# Nanobody variants against an archaeal SCP2 domain-containing protein

We start with a nanobody of 122 residues, modelled against a helical patch and a neighbouring strand of an archaeal SCP2 domain-containing protein. Every structure and binding outcome here is a computational prediction, and none comes from an assay.

The target sequence: MKNLNMGFFGLYLLMSGREAYQQAVRIVEAVKSRADLLKKLEGWERVFQFKPSDADPFYIEVSAGSMKIVEGLHPTPTSTIEASQQDLVSVMKGELDAVKAFFSGRLKVKGNIFATQELNDLLSSTFK

The starting design: EVQLLESGGGLVQPGGSLRLSCAASGFTLRLYILSWVRQAPGKGPEWVSGIIGSSGSTYYADSVKGRFTISRDNSKNTLYLQMNSLRAEDTAVYYCAKLNNNDGESNDFEYRGQGTLVTVSS

Structure prediction before any mutation:
Amino acid sequence: MKNLNMGFFGLYLLMSGREAYQQAVRIVEAVKSRADLLKKLEGWERVFQFKPSDADPFYIEVSAGSMKIVEGLHPTPTSTIEASQQDLVSVMKGELDAVKAFFSGRLKVKGNIFATQELNDLLSSTFK
Amino acid sequence: EVQLLESGGGLVQPGGSLRLSCAASGFTLRLYILSWVRQAPGKGPEWVSGIIGSSGSTYYADSVKGRFTISRDNSKNTLYLQMNSLRAEDTAVYYCAKLNNNDGESNDFEYRGQGTLVTVSS
């Protein structure tokens, strides 16, 4: 094996273990920087669990007009979103339509589908 | 009981058009997420189009976007798929499906009909 190829692939694999989480952090920070989007969170008491098939789980918690990301599993999520890390990153970048992914089975949603759609609408508002 | 009855399939030449219907009973179509799915001979199911009942928003697989239009008539409780510019690769049995909204069973689409065969052939 060529050293450059092994080093590049090794670094890529390590970074891919957190890419969906890091993209979610960027989107949550974008929401928090916009007062109009924060206003829409009023009255939300929701937990959105993400379970990438090939990375560690994390969840987005919306409570008391704030939004935060926590690594790990929540005991009582409002909904659970399951997909490959690649598909989650693509959805979060606006490159893969979440609704198309849902219909095709690439993105599985358990629990409150309509709350999940409201989250998708909110996060999509941060796309340029 | 929930029933979904597909109709409108047939034999058509490439470039032709067909309109499929899915008559729903046992539930109010406007309140649910619905989709069209097709299955070509020897292949697995392929999602074609979907509509969000509450919002009326429509979605399409890339392979059919611009050629197919999903719509509904709530007064007849009927879902439609207008298929234009048909190609040989659109040949399949077409089914409509309703999302099962049972808690903990999201993404479970129910197929209740026999489907309707669309054959695109010269």

Residues are numbered sequentially along each chain, without an antibody scheme. The binder's Ile33, Ser35, Trp47, Ile52, Tyr59 and Phe109 gather around target Phe103, while its Asp62 forms a salt bridge with target Lys100. From CDR3, the third binding loop, Leu99 rests on target Phe102 and Ile113, and Ser106 and Asn107 reach the target's backbone. Each design is made from the best so far, which we call the baseline, and compared with it.

Design 1. We begin in CDR3 with Asn107Ile, which is predicted to bind worse than the baseline. The asparagine hydrogen-bonds to the backbone of target Phe102, Leu107 and Val109, and leans against Phe102 and Lys108. With isoleucine, the binder cannot be placed reliably. A hydrocarbon side chain offers no hydrogen bonds, which plausibly explains the loss, and we keep Asn107.

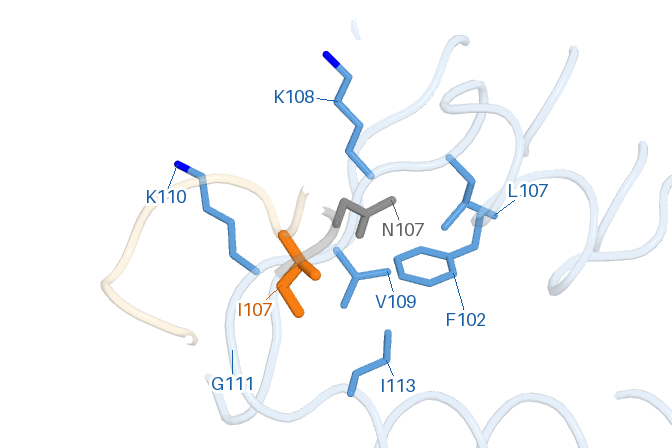
Asn107Ile near target Phe102, Leu107 and Val109, with the old side chain gray, the new one orange and target residues blue. In every panel, a dashed line is a polar contact in that particular model; the discussion ignores those that don't recur across predictions.

Design 2. With Leu99Arg, also in CDR3, predicted binding goes down. Leucine lies against target Phe102 and Ile113, whereas the arginine variant finds no convincing position. A long, charged side chain is probably costly to bury against this oily surface. The baseline stands.

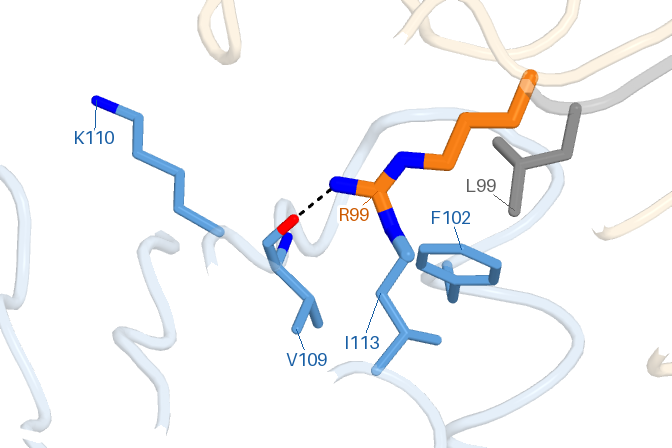
Leu99Arg beside target Phe102 and Ile113.

Design 3. Under Gly50Leu in CDR2 together with Asn107Leu, the modelled interaction is disfavoured. Gly50 only grazes target Phe103, Asn107 bonds to the target's backbone, and the variant's placement is uncertain. Leucine could crowd position 50, and it removes the amide at 107, but we cannot divide the blame. Neither edit is kept.

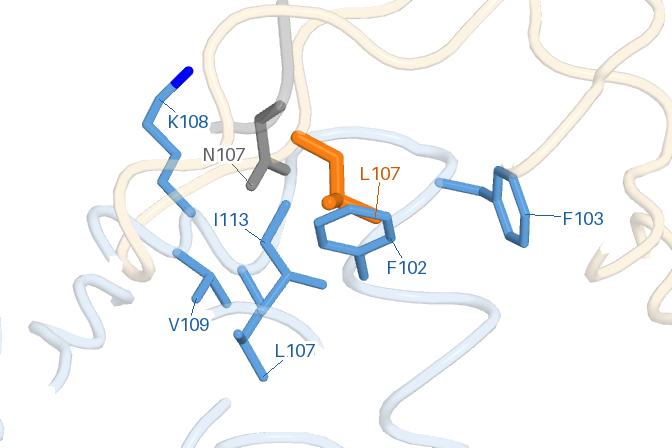
Asn107Leu laid onto the earlier pose, near target Phe102, Leu107 and Val109.

Design 4. Should the binder carry Gly104Tyr in CDR3, its affinity is expected to fall. The glycine just brushes target Gly111, and the tyrosine variant has no dependable pose. Perhaps the ring lacks room, or disturbs the shape of the loop. We set it aside.

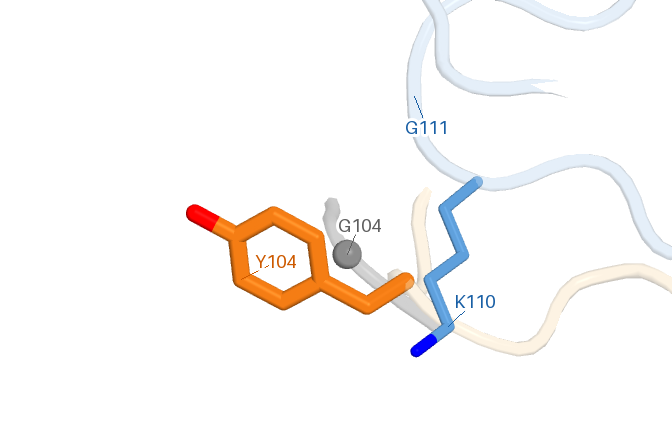
Gly104Tyr laid onto the earlier pose, beside target Lys110 and Gly111.

Design 5. If we make Ser54Leu in CDR2, the baseline is roughly matched in predicted binding. Serine scarcely reaches target Phe114, and leucine holds no lasting contact. Elsewhere, binder Ile52 meets target Phe114, binder Tyr59 hydrogen-bonds to target Gln117, and binder Ser106 meets target Lys108. However, binder Leu99 lets go of target Phe102 and Ile113. These shifts may cancel, and we stay with the starting design.

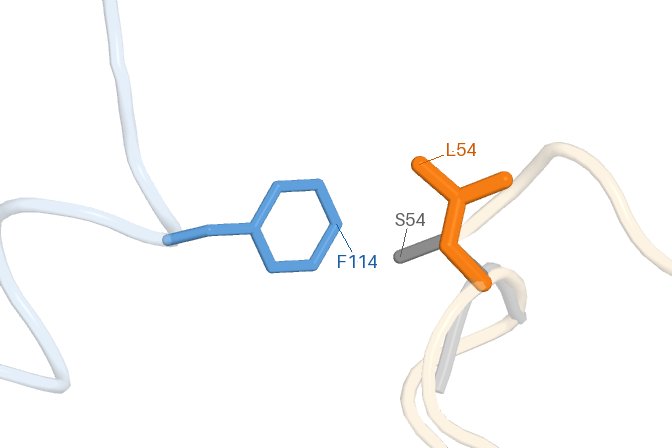
Ser54Leu near target Phe114, with the old binder laid onto the new pose.

Design 6. Next is Ile33Tyr in CDR1, whose computed effect on binding is favourable. Isoleucine contacts target Phe102 and Phe103. Tyrosine keeps both, reaches Ile113 and hydrogen-bonds to Gln117, while binder Tyr59 gains contact with target Lys100. The ring appears to suit the hydrophobic patch, with its hydroxyl finding a polar partner at the edge. This becomes the baseline.

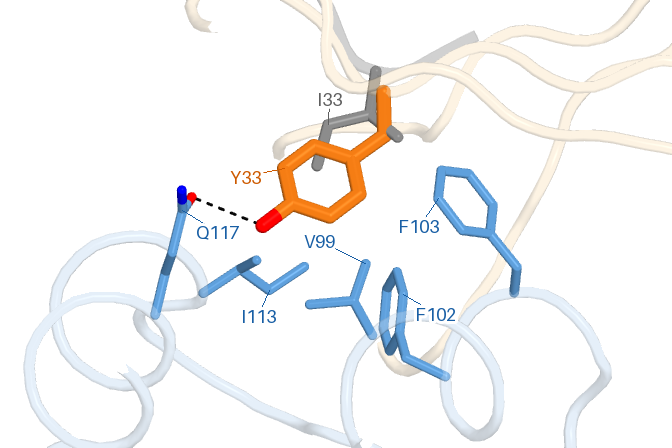
Ile33Tyr among target Phe102, Phe103, Ile113 and Gln117.

Design 7. Tyr59Lys, in CDR2, is predicted to bind far worse than the baseline. Here the tyrosine spreads across target Asp97, Val99, Lys100 and Phe103; with lysine, no trustworthy arrangement emerges. We may be losing a broad packing surface while bringing a positive charge close to target Lys100. Tyr59 stays.

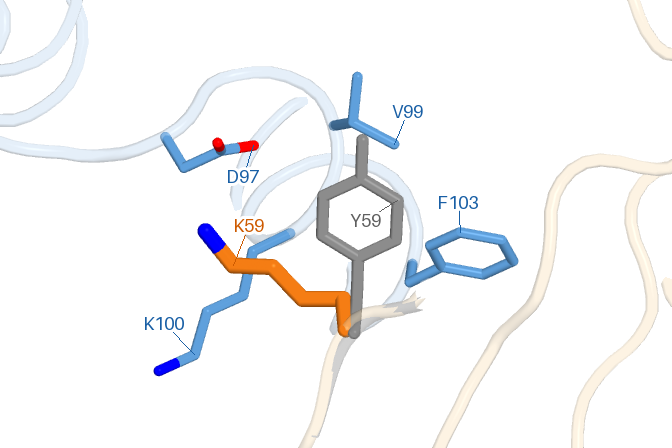
Tyr59Lys laid onto the earlier pose, by target Asp97, Val99, Lys100 and Phe103.

Design 8. With Ser35Tyr in CDR1 plus Asn107Ile, predicted binding drops sharply. In this baseline Ser35 lightly touches target Phe103, and Asn107 still bonds to the target's backbone. The variant cannot be positioned with confidence. Asn107Ile was already predicted to be harmful alone, and a bulky ring at 35 might add crowding, though that edit is never tested separately. We keep neither.

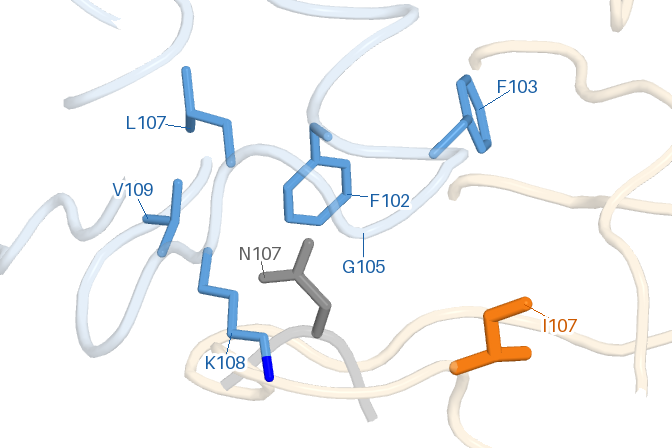
Asn107Ile laid onto the earlier pose, near target Phe102, Leu107 and Val109.

Design 9. Under Ile51Met in CDR2, the modelled interaction is essentially unaffected. Either residue makes only glancing contact with target Phe103, so this exchange of hydrophobic side chains seems to offer the target little that is new. The baseline is unchanged.

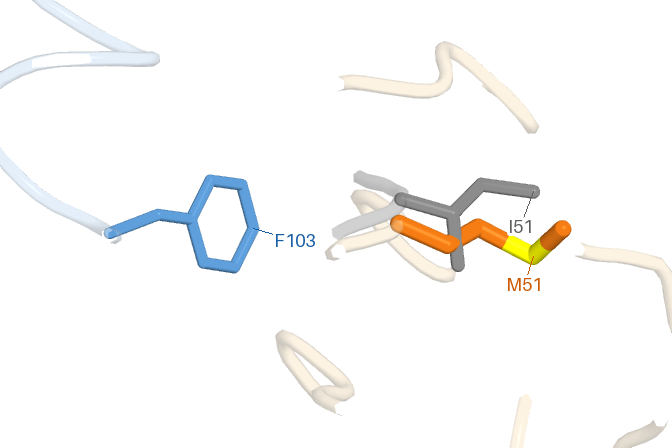
Ile51Met near target Phe103.

Design 10. Should the binder carry both Ile51Met and Gly104Ser, its affinity is expected to rise. Met51 still only skims target Phe103, but Ser104 turns a faint contact with target Gly111 into a hydrogen bond between the two backbones. Since Ile51Met alone was neutral, serine is the likely contributor, at least alongside methionine. Its small side chain may steady the loop where tyrosine could not be accommodated. Both edits enter the baseline.

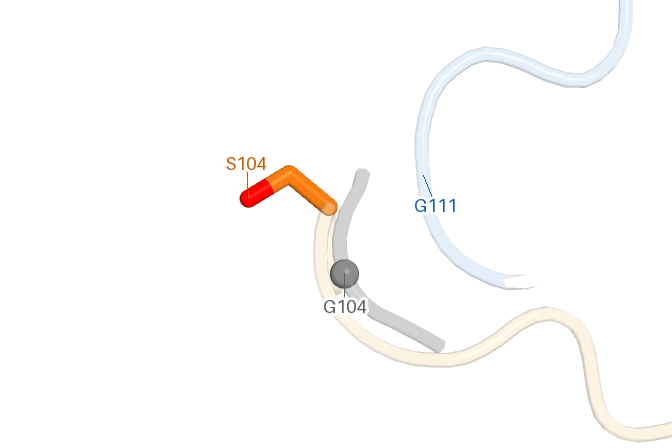
Gly104Ser beside target Gly111.

Design 11. If we make Ile52Met in CDR2, the baseline is predicted to be much the better binder. Isoleucine now sits against target Val99, and the methionine variant has no well-defined placement. A compact, branched side chain may fit better than a long, flexible one, although that contact hardly explains so large a loss. We retain Ile52.

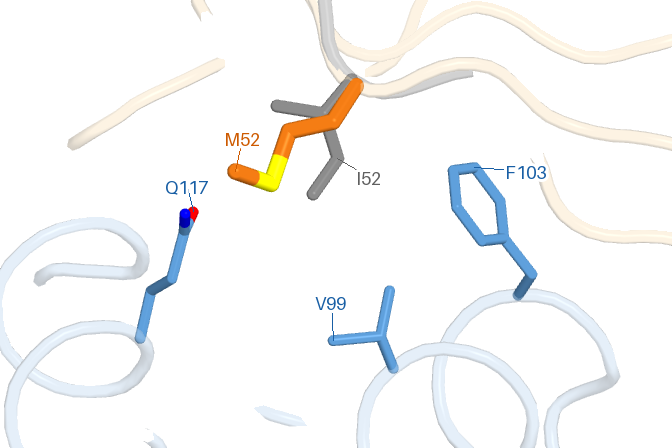
Ile52Met laid onto the earlier pose, near target Val99, Phe103 and Gln117.

Design 12. For Thr28Lys in CDR1 with Ser104Gly, the computed effect on binding is strongly unfavourable. Neither residue at 28 engages the target steadily. Glycine at 104 loses the backbone bond to target Gly111, merely brushing it and Lys110. Binder Asn107 also loses a bond it makes to Gly111 in this baseline, while binder Ser106 gains bonds to the backbone of target Val109 and Gly111. The contacts point toward position 104, but we cannot exclude an effect of the lysine. Both edits are dropped.

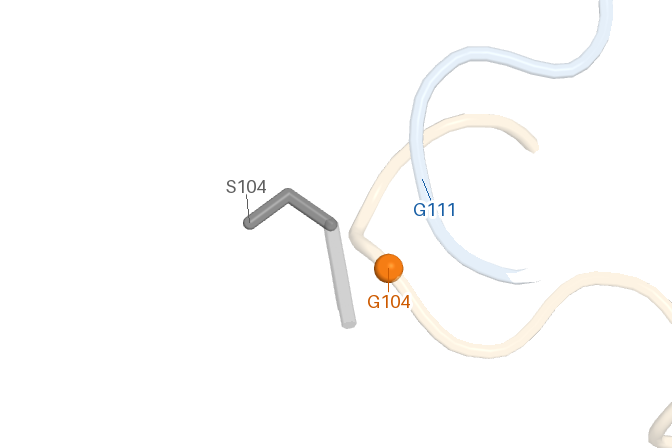
Ser104Gly beside target Gly111.

Design 13. Ser106Tyr, in CDR3, is predicted to bind better than the baseline. By now the serine has no stable contact, whereas tyrosine lies across target Thr80, Glu82, Lys108, Val109 and Lys110. A broad ring plausibly suits these strands, where lysines offer long hydrocarbon stems. Binder Asn107 also trades its bond to target Gly111 for renewed bonds to the backbone of Phe102 and Leu107, and binder Ser35 settles against target Phe103. We carry Tyr106 forward.

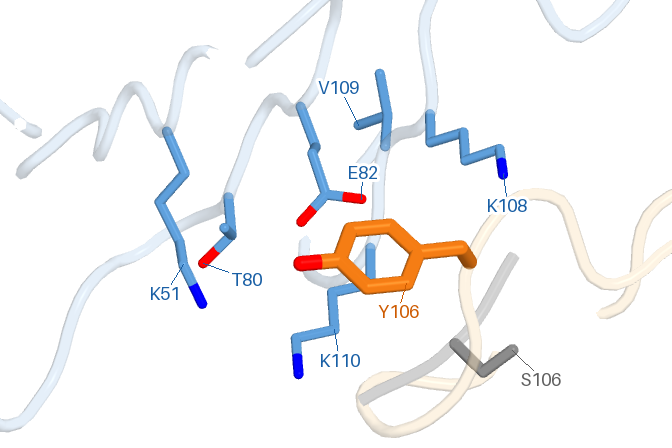
Ser106Tyr with target Thr80, Glu82, Lys108, Val109 and Lys110.

Design 14. With Tyr106Val, predicted binding goes down. Of the tyrosine's partners, valine retains only target Lys108, and binder Asn107 loses its bonds to target Phe102 and Leu107. Hydrophobicity alone seems insufficient: the ring's reach probably matters, and may help position its neighbour. Tyr106 remains.

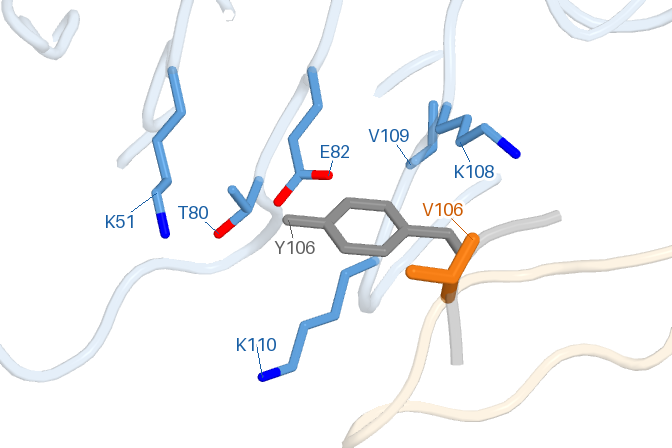
Tyr106Val with target Thr80, Glu82, Lys108, Val109 and Lys110.

Design 15. Under Tyr33Arg and Leu34Asp, both in CDR1, the modelled interaction is heavily disfavoured. Tyr33 covers target Phe102, Phe103 and Ile113 and bonds to Gln117, while Leu34 hardly meets Phe103. No reliable pose is found for the variant. Arginine may suit the oily patch poorly, and aspartate may disturb the binder's own packing, but their effects cannot be separated. We keep the baseline.

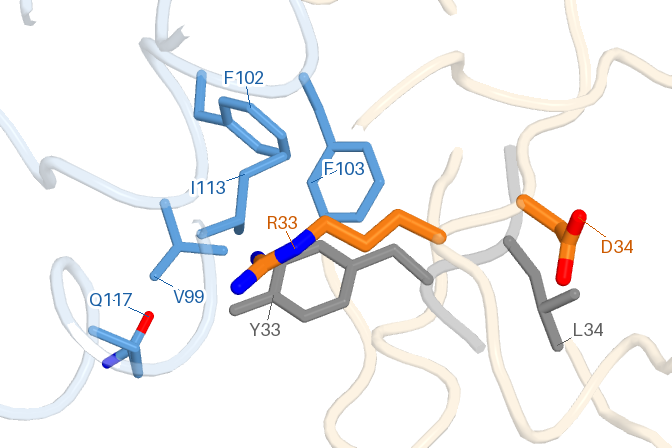
Tyr33Arg and Leu34Asp near target Phe102, Phe103, Ile113 and Gln117.

The best overall is design 13, which carries Ile33Tyr, Ile51Met, Gly104Ser and Ser106Tyr. It is predicted to bind far better than the start, and its interface is modelled with confidence.

Its sequence: EVQLLESGGGLVQPGGSLRLSCAASGFTLRLYYLSWVRQAPGKGPEWVSGMIGSSGSTYYADSVKGRFTISRDNSKNTLYLQMNSLRAEDTAVYYCAKLNNNDSEYNDFEYRGQGTLVTVSS

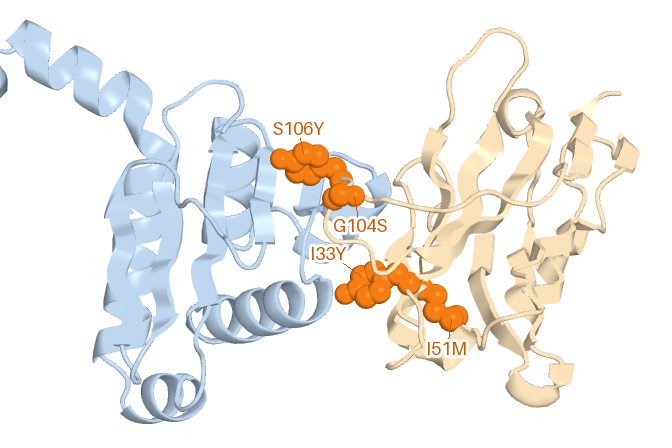
The whole final complex, with the target pale blue, the binder pale orange and side chains that differ from the start as orange spheres.

So what does this target want? The predictions favour hydrophobic cover over its Val99, Phe102, Phe103 and Ile113, supplied by the binder's Tyr33, Ile52, Tyr59 and Leu99, with Tyr33 also bonding to target Gln117. Binder Trp47, Phe109 and the salt-bridging Asp62 take part too, though no edit tests them. Along the target's strands and adjoining loops, the predictions favour a small serine at binder position 104, a broad aromatic ring at 106 and an asparagine at 107 to bond with the backbone. They argue against putting positive charge at 59 or 99, methionine at 52, a bulky ring at 104, a short side chain at 106 or a purely hydrocarbon one at 107.